The target is a DUF86 domain-containing protein from Brevundimonas: MPLLSERDDDLALLDVMIEALDKVARYTAEVTADQFLASTLVQDAVALNFLVVGECANQLSNDAKMQAGDAPWPRIISLRNRIAHGYQFVDRLTIFGLAIEDADVLRATLGALRTELEAN

The starting binder is a nanobody, numbered sequentially along its chain: QVQLVESGGGLVQAGGSLRLSCAASGYTSRIFAYGWFRQAPGKEREGVAAMLASGGSTLYADSVKGRFTISRDKGKNTVYLQMDSLKPEDTATYYCAALDLYSDTPDGLHWGQGTQVTVSS

This is the structural model for those sequences.
């Protein structure tokens, strides 16, 4: 049985990452910092989706990462490592900040990369 | 490298106020969030307050909410903890922390050396 191509593997990873970021957007829609910090359910759901994003980013090929050279890959992968080791008091606010301030830009960057890889 | 130096600790009577300062130096542009933690003798270090470096959001432990305020001087790389209505149970060593998502440390945190706060009854 033939193996999936590196391009097809990267496209699958990007689809997972984009879906996870769409979930983050839905879970934090119209959510204030106080509401987020009062709900461990929402906190865990958002953290899980960032963990998925970071794990997928870690598995992306170097060629895919180079095509999206503006994406902050080390930061994304470091976030995954941080969440995987358990998160502390300040991490709850950090996860909310990333959801509100960074996730939409990251989603757009990954969408553009997906379009470029699909065309090639 | 990020260095954090706390100051402003001391002895204060219950009901009093104190303002802690944390001067940050080095590559502070990489810092995503700042926090204050405290540790009383024989207890684990616990989070007290945190804020995003962008200034958008803050977080407080329930035990200090309404009494403590974290803030930052955007121009001076200084983080403050205003502590009002102090209680004896607030007695602890207070530590400033900075979260650096690019750090090689397991938790990504840079710590100051701490400043003592003692609240007498």
């Amino acid at each position: 049985m033939p193996l999936l191509s590196e391009r097809d593997d990267d496209l699958a990873l990007l689809d997972v990452m984009i879906e996870a970021l769409d979930k983050v957007a839905r879970y934090t829609a119209e959510v204030t910092a106080d509401q987020f910090l009062a709900s461990t359910l929402v906190q865990d759901a958002v953290a899980l989706n960032f963990l998925v994003v970071g794990e997928c980013a870690n598995q992306l090929s170097n060629d895919a990462k180079m095509q999206a050279g503006d994406a902050p890959w080390p930061r994304i992968i470091s976030l995954r490592n941080r969440i995987a080791h358990g998160y502390q008091f300040v991490d709850r606010l950090t996860i909310f900040g990333l959801a509100i301030e960074d996730a939409d830009v990251l989603r757009a960057t990954l969408g553009a990369l997906r379009t470029e890889l699909e065309a090639n | 490298q990020v260095q954090l130096v706390e100051s402003g600790g001391g002895l204060v009577q219950a009901g009093g106020s104190l303002r802690l300062s944390c001067a940050a130096s080095g590559y502070t542009s990489r810092i995503f969030a700042y926090g204050w933690f405290r540790q009383a003798p024989g207890k684990e270090r616990e989070g007290v307050a945190a804020m995003l470096a962008s200034g958008g959001s803050t977080l407080y432990a329930d035990s200090v909410k309404g009494r403590f305020t974290i803030s930052r001087d955007k121009g001076k790389n200084t983080v403050y903890l205003q502590m009002d209505s102090l209680k004896p149970e607030d007695t602890a060593t207070y530590y400033c922390a900075a979260l650096d998502l690019y750090s090689d440390t397991p938790d990504g945190l840079h710590w100051g050396q701490g400043t003592q706060v003692t609240v007498s009854s």

The site is mostly helical. Target F89, V90, L93, T94, F96, G97 and L98 form a largely nonpolar patch, accompanied by charged R75, R82, E101 and D102 and a loop spanning D70 to P72. Initially, binder F37, A50 and L59 surround target F89, with L59 also reaching target L37. Binder F32 rests on target G97, and binder L99 on target T94. All structures and changes in binding described here come from computation, not experiment.

Swapping S to T at position 54, in CDR2, is predicted to be damaging. The serine has no stable target contact, and the mutant cannot be placed reliably, so contacts do not explain the loss.

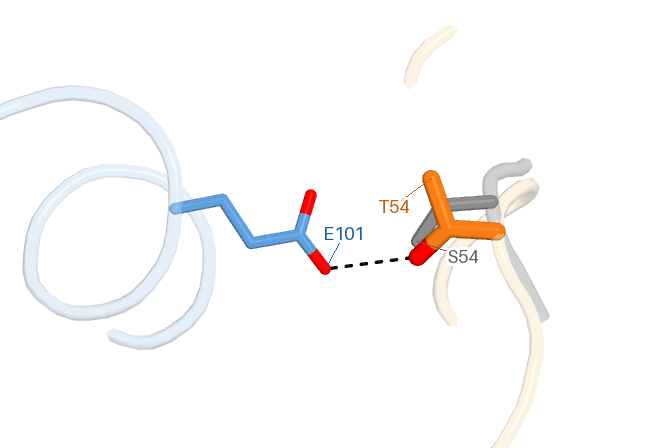
S to T at position 54 is shown near target E101, with the old side chain gray, the new one orange and target residues blue. The close-ups each come from a single predicted structure, whose polar contacts are dashed; the text counts only contacts that most of the models share.

A mutant combining F to H at position 32 and A to F at position 50 is expected to be a much weaker binder. The original residues touch target G97 and F89, respectively, but the mutant's binding geometry is uncertain. Added polarity in CDR1, added bulk in CDR2 or both could be responsible.

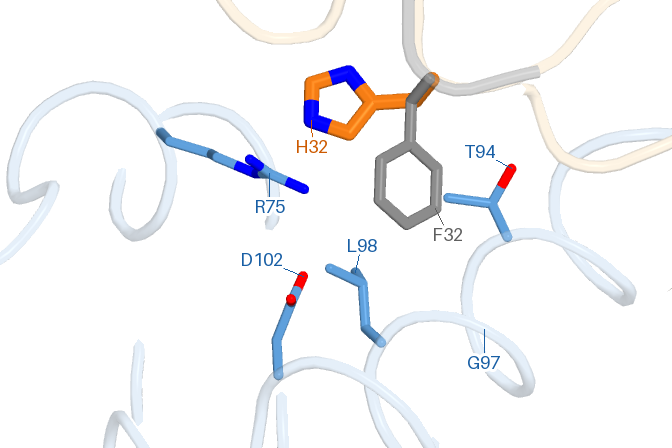
F to H at position 32 is overlaid on the earlier pose, near target T94, G97 and L98.

In CDR3, D to E at position 107 is predicted to be tolerated, with little change. A glancing contact with target R82 becomes a backbone hydrogen bond, without evident benefit. The starting design remains the incumbent.

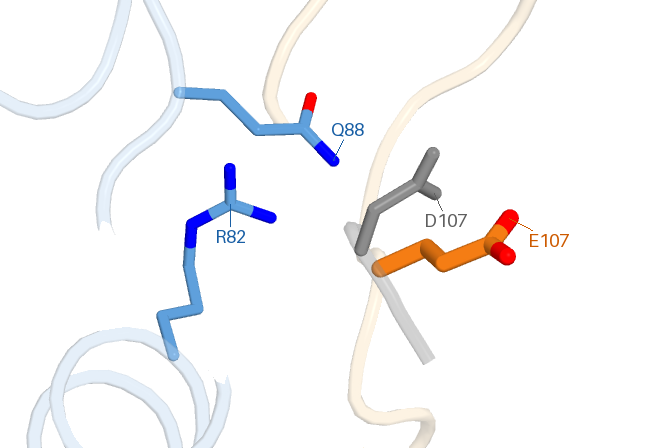
D to E at position 107 appears with target R82 and Q88.

With L to P at position 52, the nanobody is expected to be a weaker binder. The leucine only grazes target L93, and the mutant has no dependable pose. Proline may distort the CDR2 backbone, although the contacts cannot establish this.

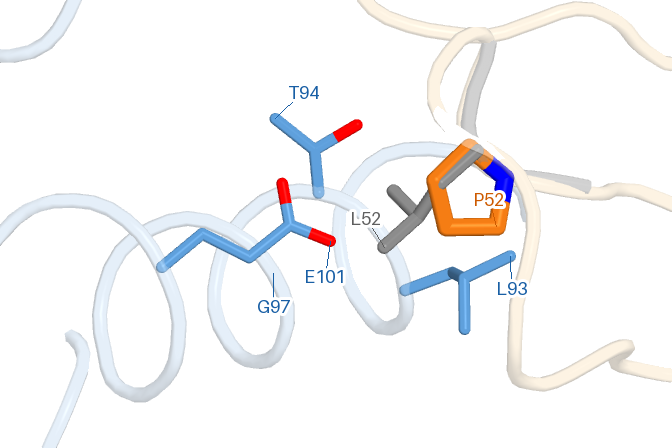
L to P at position 52 is overlaid on the earlier pose, near target L93 and G97.

The swap of Y to Q at position 102 is predicted to be neutral. Glutamine lies against target R75, which tyrosine scarcely reaches, but the closer contact brings no clear gain and the swap is not kept.

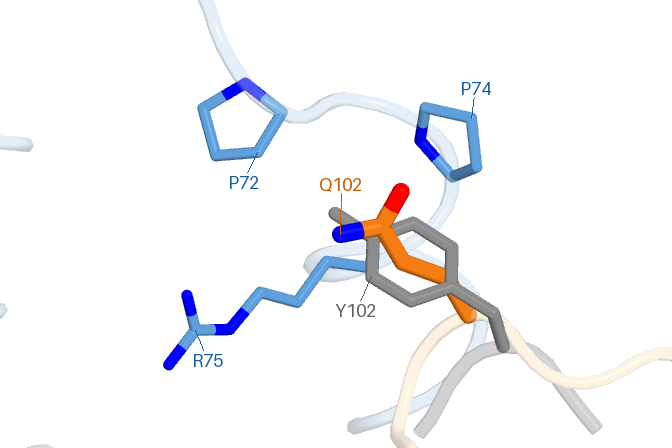
Y to Q at position 102 is shown with target P72, P74 and R75.

Changing A to I at position 33, in CDR1, is predicted to be highly advantageous. Alanine makes no persistent contact, whereas isoleucine packs against target V90 and L93, probably filling vacant space over the nonpolar patch. Binder S57 also gains target F96, while binder A50 loosens from target F89. This mutant becomes the incumbent.

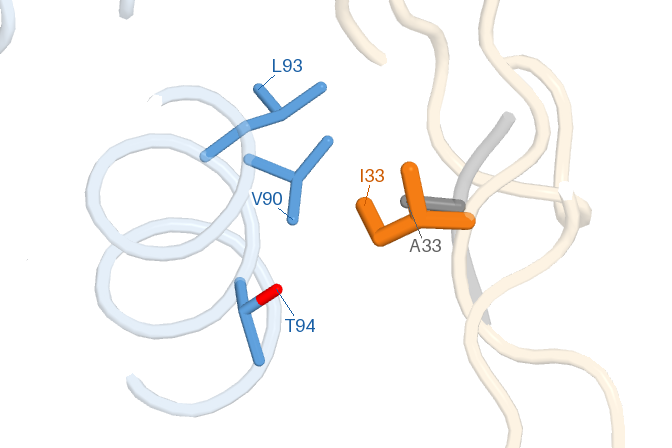
A to I at position 33 appears with target V90, L93 and T94.

Swapping I to Y at position 33 is expected to give a far weaker binder. Tyrosine keeps target L93 but trades V90 for T94, and the pose shifts. Despite new hydrogen bonds elsewhere, binder F32 loses target T94 and L98, and binder L52 loses target G97. The ring seems too large for a space that suits isoleucine.

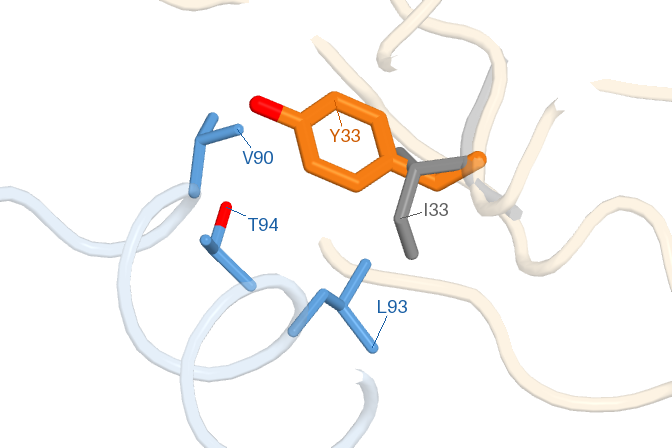
I to Y at position 33 is shown near target V90, L93 and T94, with the old binder overlaid on the new pose.

The mutant with F to L at position 32 is expected to bind much more weakly than the incumbent. Phenylalanine spans target R75, T94, G97 and L98, while leucine retains only T94 and L98. Binder L101 also loses target T94. In this setting, the smaller side chain appears to cover too little of the patch.

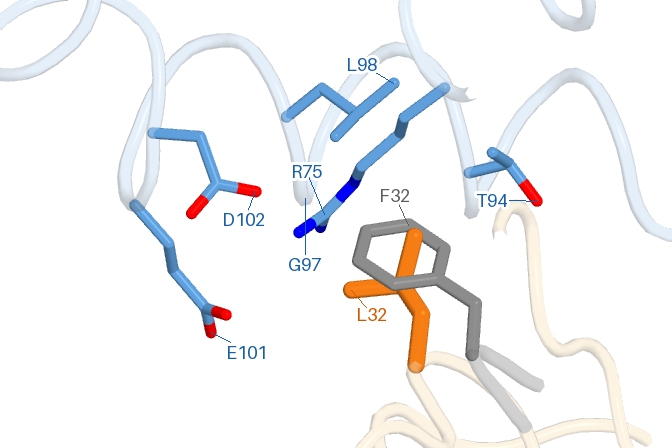
F to L at position 32 appears with target R75, T94, G97 and L98.

Together, L to R at position 101 and S to A at position 103 are predicted to be advantageous. Binder L101 contacts target R75, S78 and T94; arginine instead lies against target P72 and D102 and forms salt bridges with target E101 and D102. Binder position 103, previously unengaged, gains a backbone hydrogen bond to target R75, as does binder D100. Charge pairing and a repositioned CDR3 plausibly help, though neither swap is tested alone. Both join I33 in the incumbent.

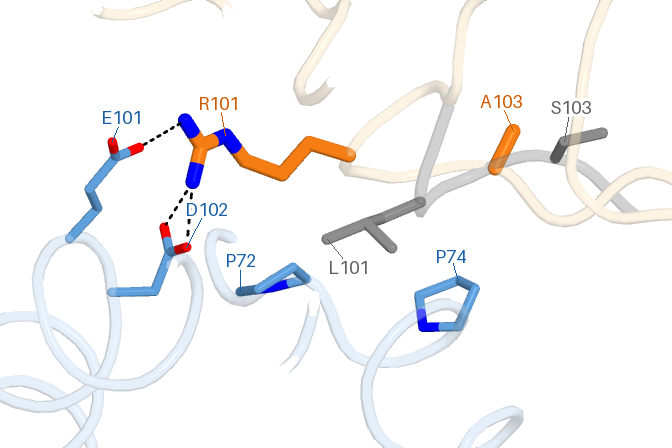
L to R at position 101 and S to A at position 103 are shown near target P72, P74, E101 and D102, with the old binder overlaid on the new pose.

Pairing S to W at position 57 with D to I at position 104 is predicted to be severely damaging. Both original residues lie at the interface margin. Tryptophan now presses on target A33, F96 and I100, and isoleucine on target P74. However, binder F37 loses target F89, and binder L99 and D100 lose their contacts with target R75. Peripheral bulk may unseat the central interface, but the two effects cannot be separated.

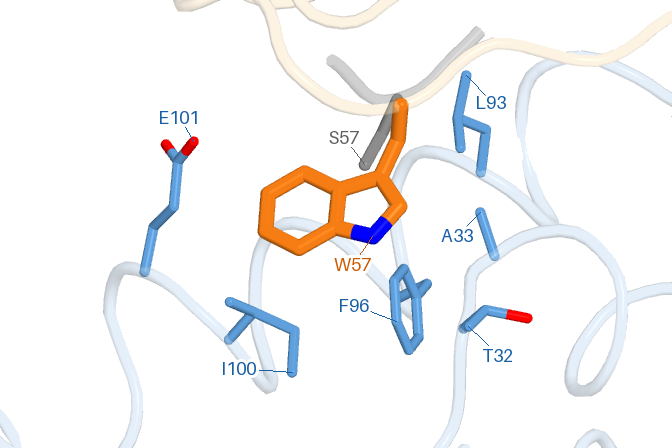
S to W at position 57 appears with target A33, F96 and I100.

On its own, A to F at position 50 is expected to yield a much weaker binder. The ring packs against target F89 and V90, which alanine only brushes, but binder F37 loses target F89 and binder D100 loses its hydrogen bond to target R75. Crowding is a likely cause, consistent with the earlier double mutant containing this swap.

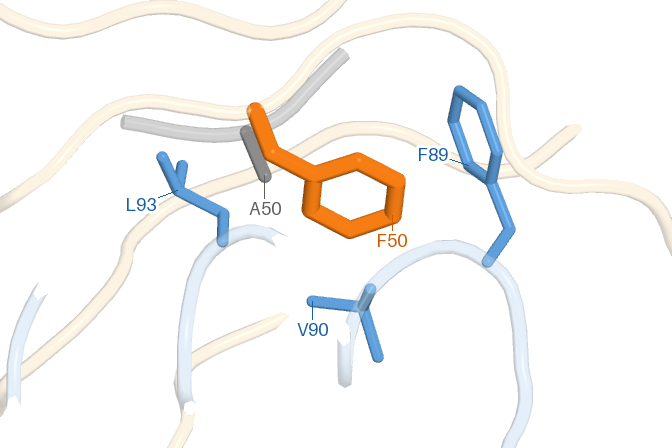
A to F at position 50 is shown with target F89, V90 and L93.

Exchanging L to F at position 52 is predicted to be very damaging. The side chain keeps target G97 but moves from L93 to F96, and binder F37 again parts from target F89. Alongside the proline result, this suggests that leucine's shape matters beyond its nonpolar character.

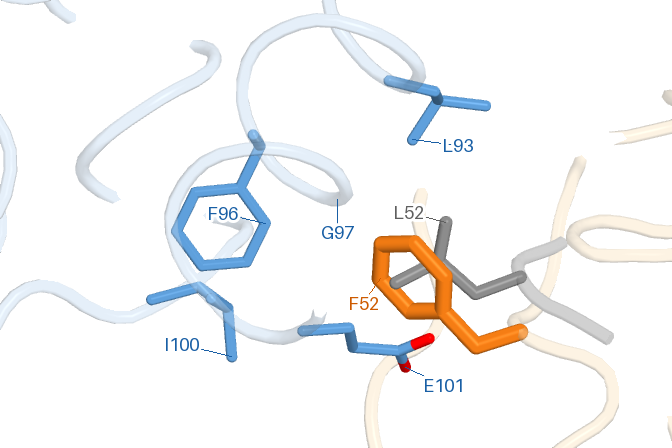
L to F at position 52 appears with target L93, F96 and G97.

A mutant carrying F to W at position 32 is expected to be a far weaker binder. Tryptophan keeps target G97 and L98 and reaches R75 and D102, but gives up T94. Binder L52 loses target L93 and G97, and binder F37 loses target F89, as though the larger ring levers the nanobody off the patch.

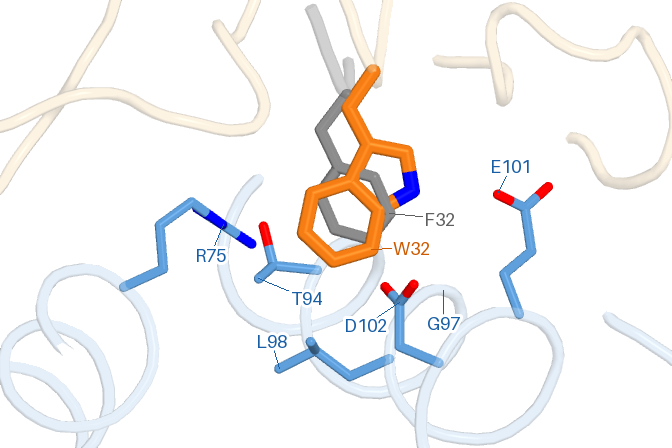
F to W at position 32 is shown with target R75, T94, G97, L98 and D102.

Combining R to L at position 101 with Y to W at position 102 is predicted to be damaging. Leucine touches target R75 but cannot form arginine's salt bridges. Tryptophan keeps target P72 and exchanges A71 for P74 and R75, while binder L99 and D100 lose their contacts with target R75. Lost charge pairing is a reasonable explanation, although tryptophan may contribute.

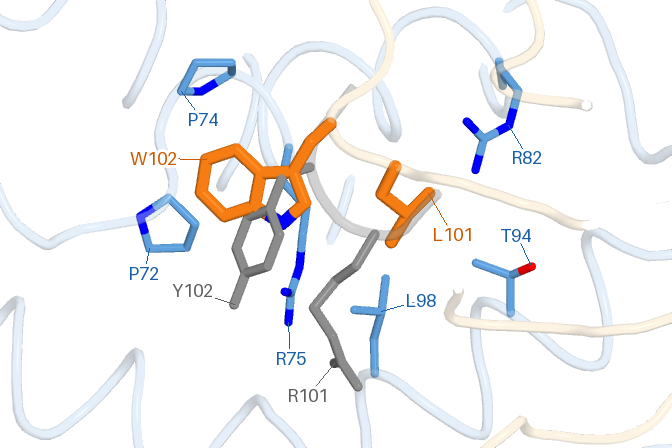
R to L at position 101 and Y to W at position 102 appear near target P72, P74 and R75, with the old binder overlaid on the new pose.

The swap of S to N at position 54 is predicted to be strongly damaging. The incumbent's serine hydrogen-bonds to target E101, and so does asparagine, leaving no obvious local explanation. The cost may be indirect, since binder L99, R101 and Y102 lose packing against target R75, P72 and A71, respectively.

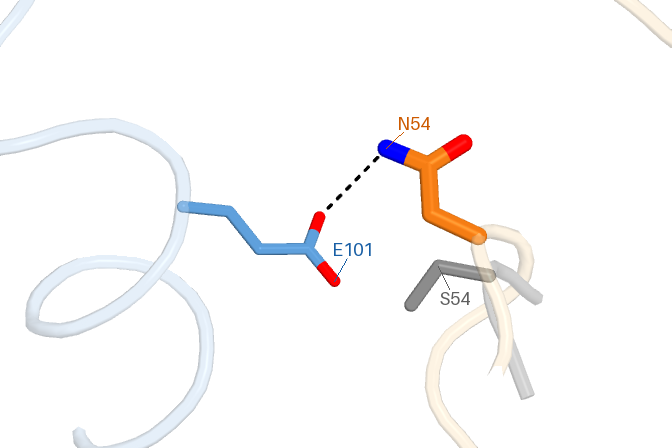
S to N at position 54 is shown with target E101.

In the current incumbent, F to L at position 32 is expected to produce a stronger binder. Both side chains contact target T94, G97 and L98, while binder I33 regains target V90 and binder Y102 adds a hydrogen bond to the backbone of target D70. The reversal from the earlier result may reflect the altered CDR3: phenylalanine no longer packs against target R75, so leucine sacrifices little and may let its neighbors settle. The swap is kept.

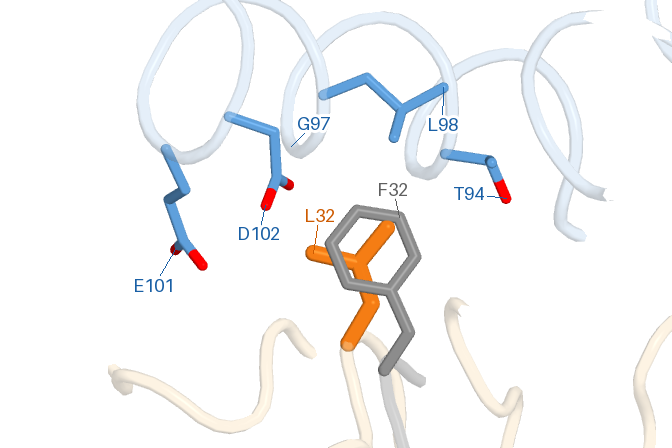
F to L at position 32 appears with target T94, G97 and L98.

The best design carries L32, I33, R101 and A103. Its interface is modelled with confidence, and it is expected to be a much stronger binder than the starting nanobody.

Its sequence is: QVQLVESGGGLVQAGGSLRLSCAASGYTSRILIYGWFRQAPGKEREGVAAMLASGGSTLYADSVKGRFTISRDKGKNTVYLQMDSLKPEDTATYYCAALDRYADTPDGLHWGQGTQVTVSS

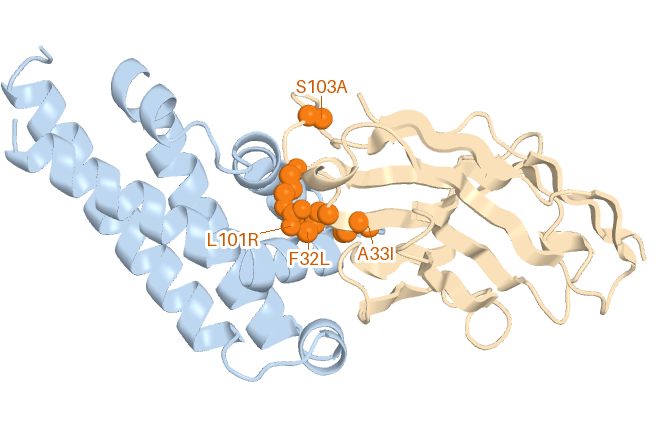
The final complex is shown with the target pale blue, the binder pale orange and side chains differing from the start as orange spheres.

The predictions favor medium-sized aliphatic side chains over the target's nonpolar patch: binder I33 against V90, L93 and T94, and binder L52 against L93, F96 and G97. Binder position 32 prefers leucine when R101 and A103 are present, but phenylalanine without them. Binder F37 and L59 cover target F89, and position 50 is best left small. Around the patch, the favored design meets the target's acidic E101 and D102 with binder R101, supported by serine at position 54. Its CDR3 backbone hydrogen-bonds to target R75, and binder Y102 rests on the target loop.

The predictions disfavor aromatic rings at binder positions 33, 50 and 52, tryptophan at 32, proline at 52, and threonine or asparagine at 54. Larger side chains often gain local contacts here while displacing others, so each is best judged by its effect on the whole interface.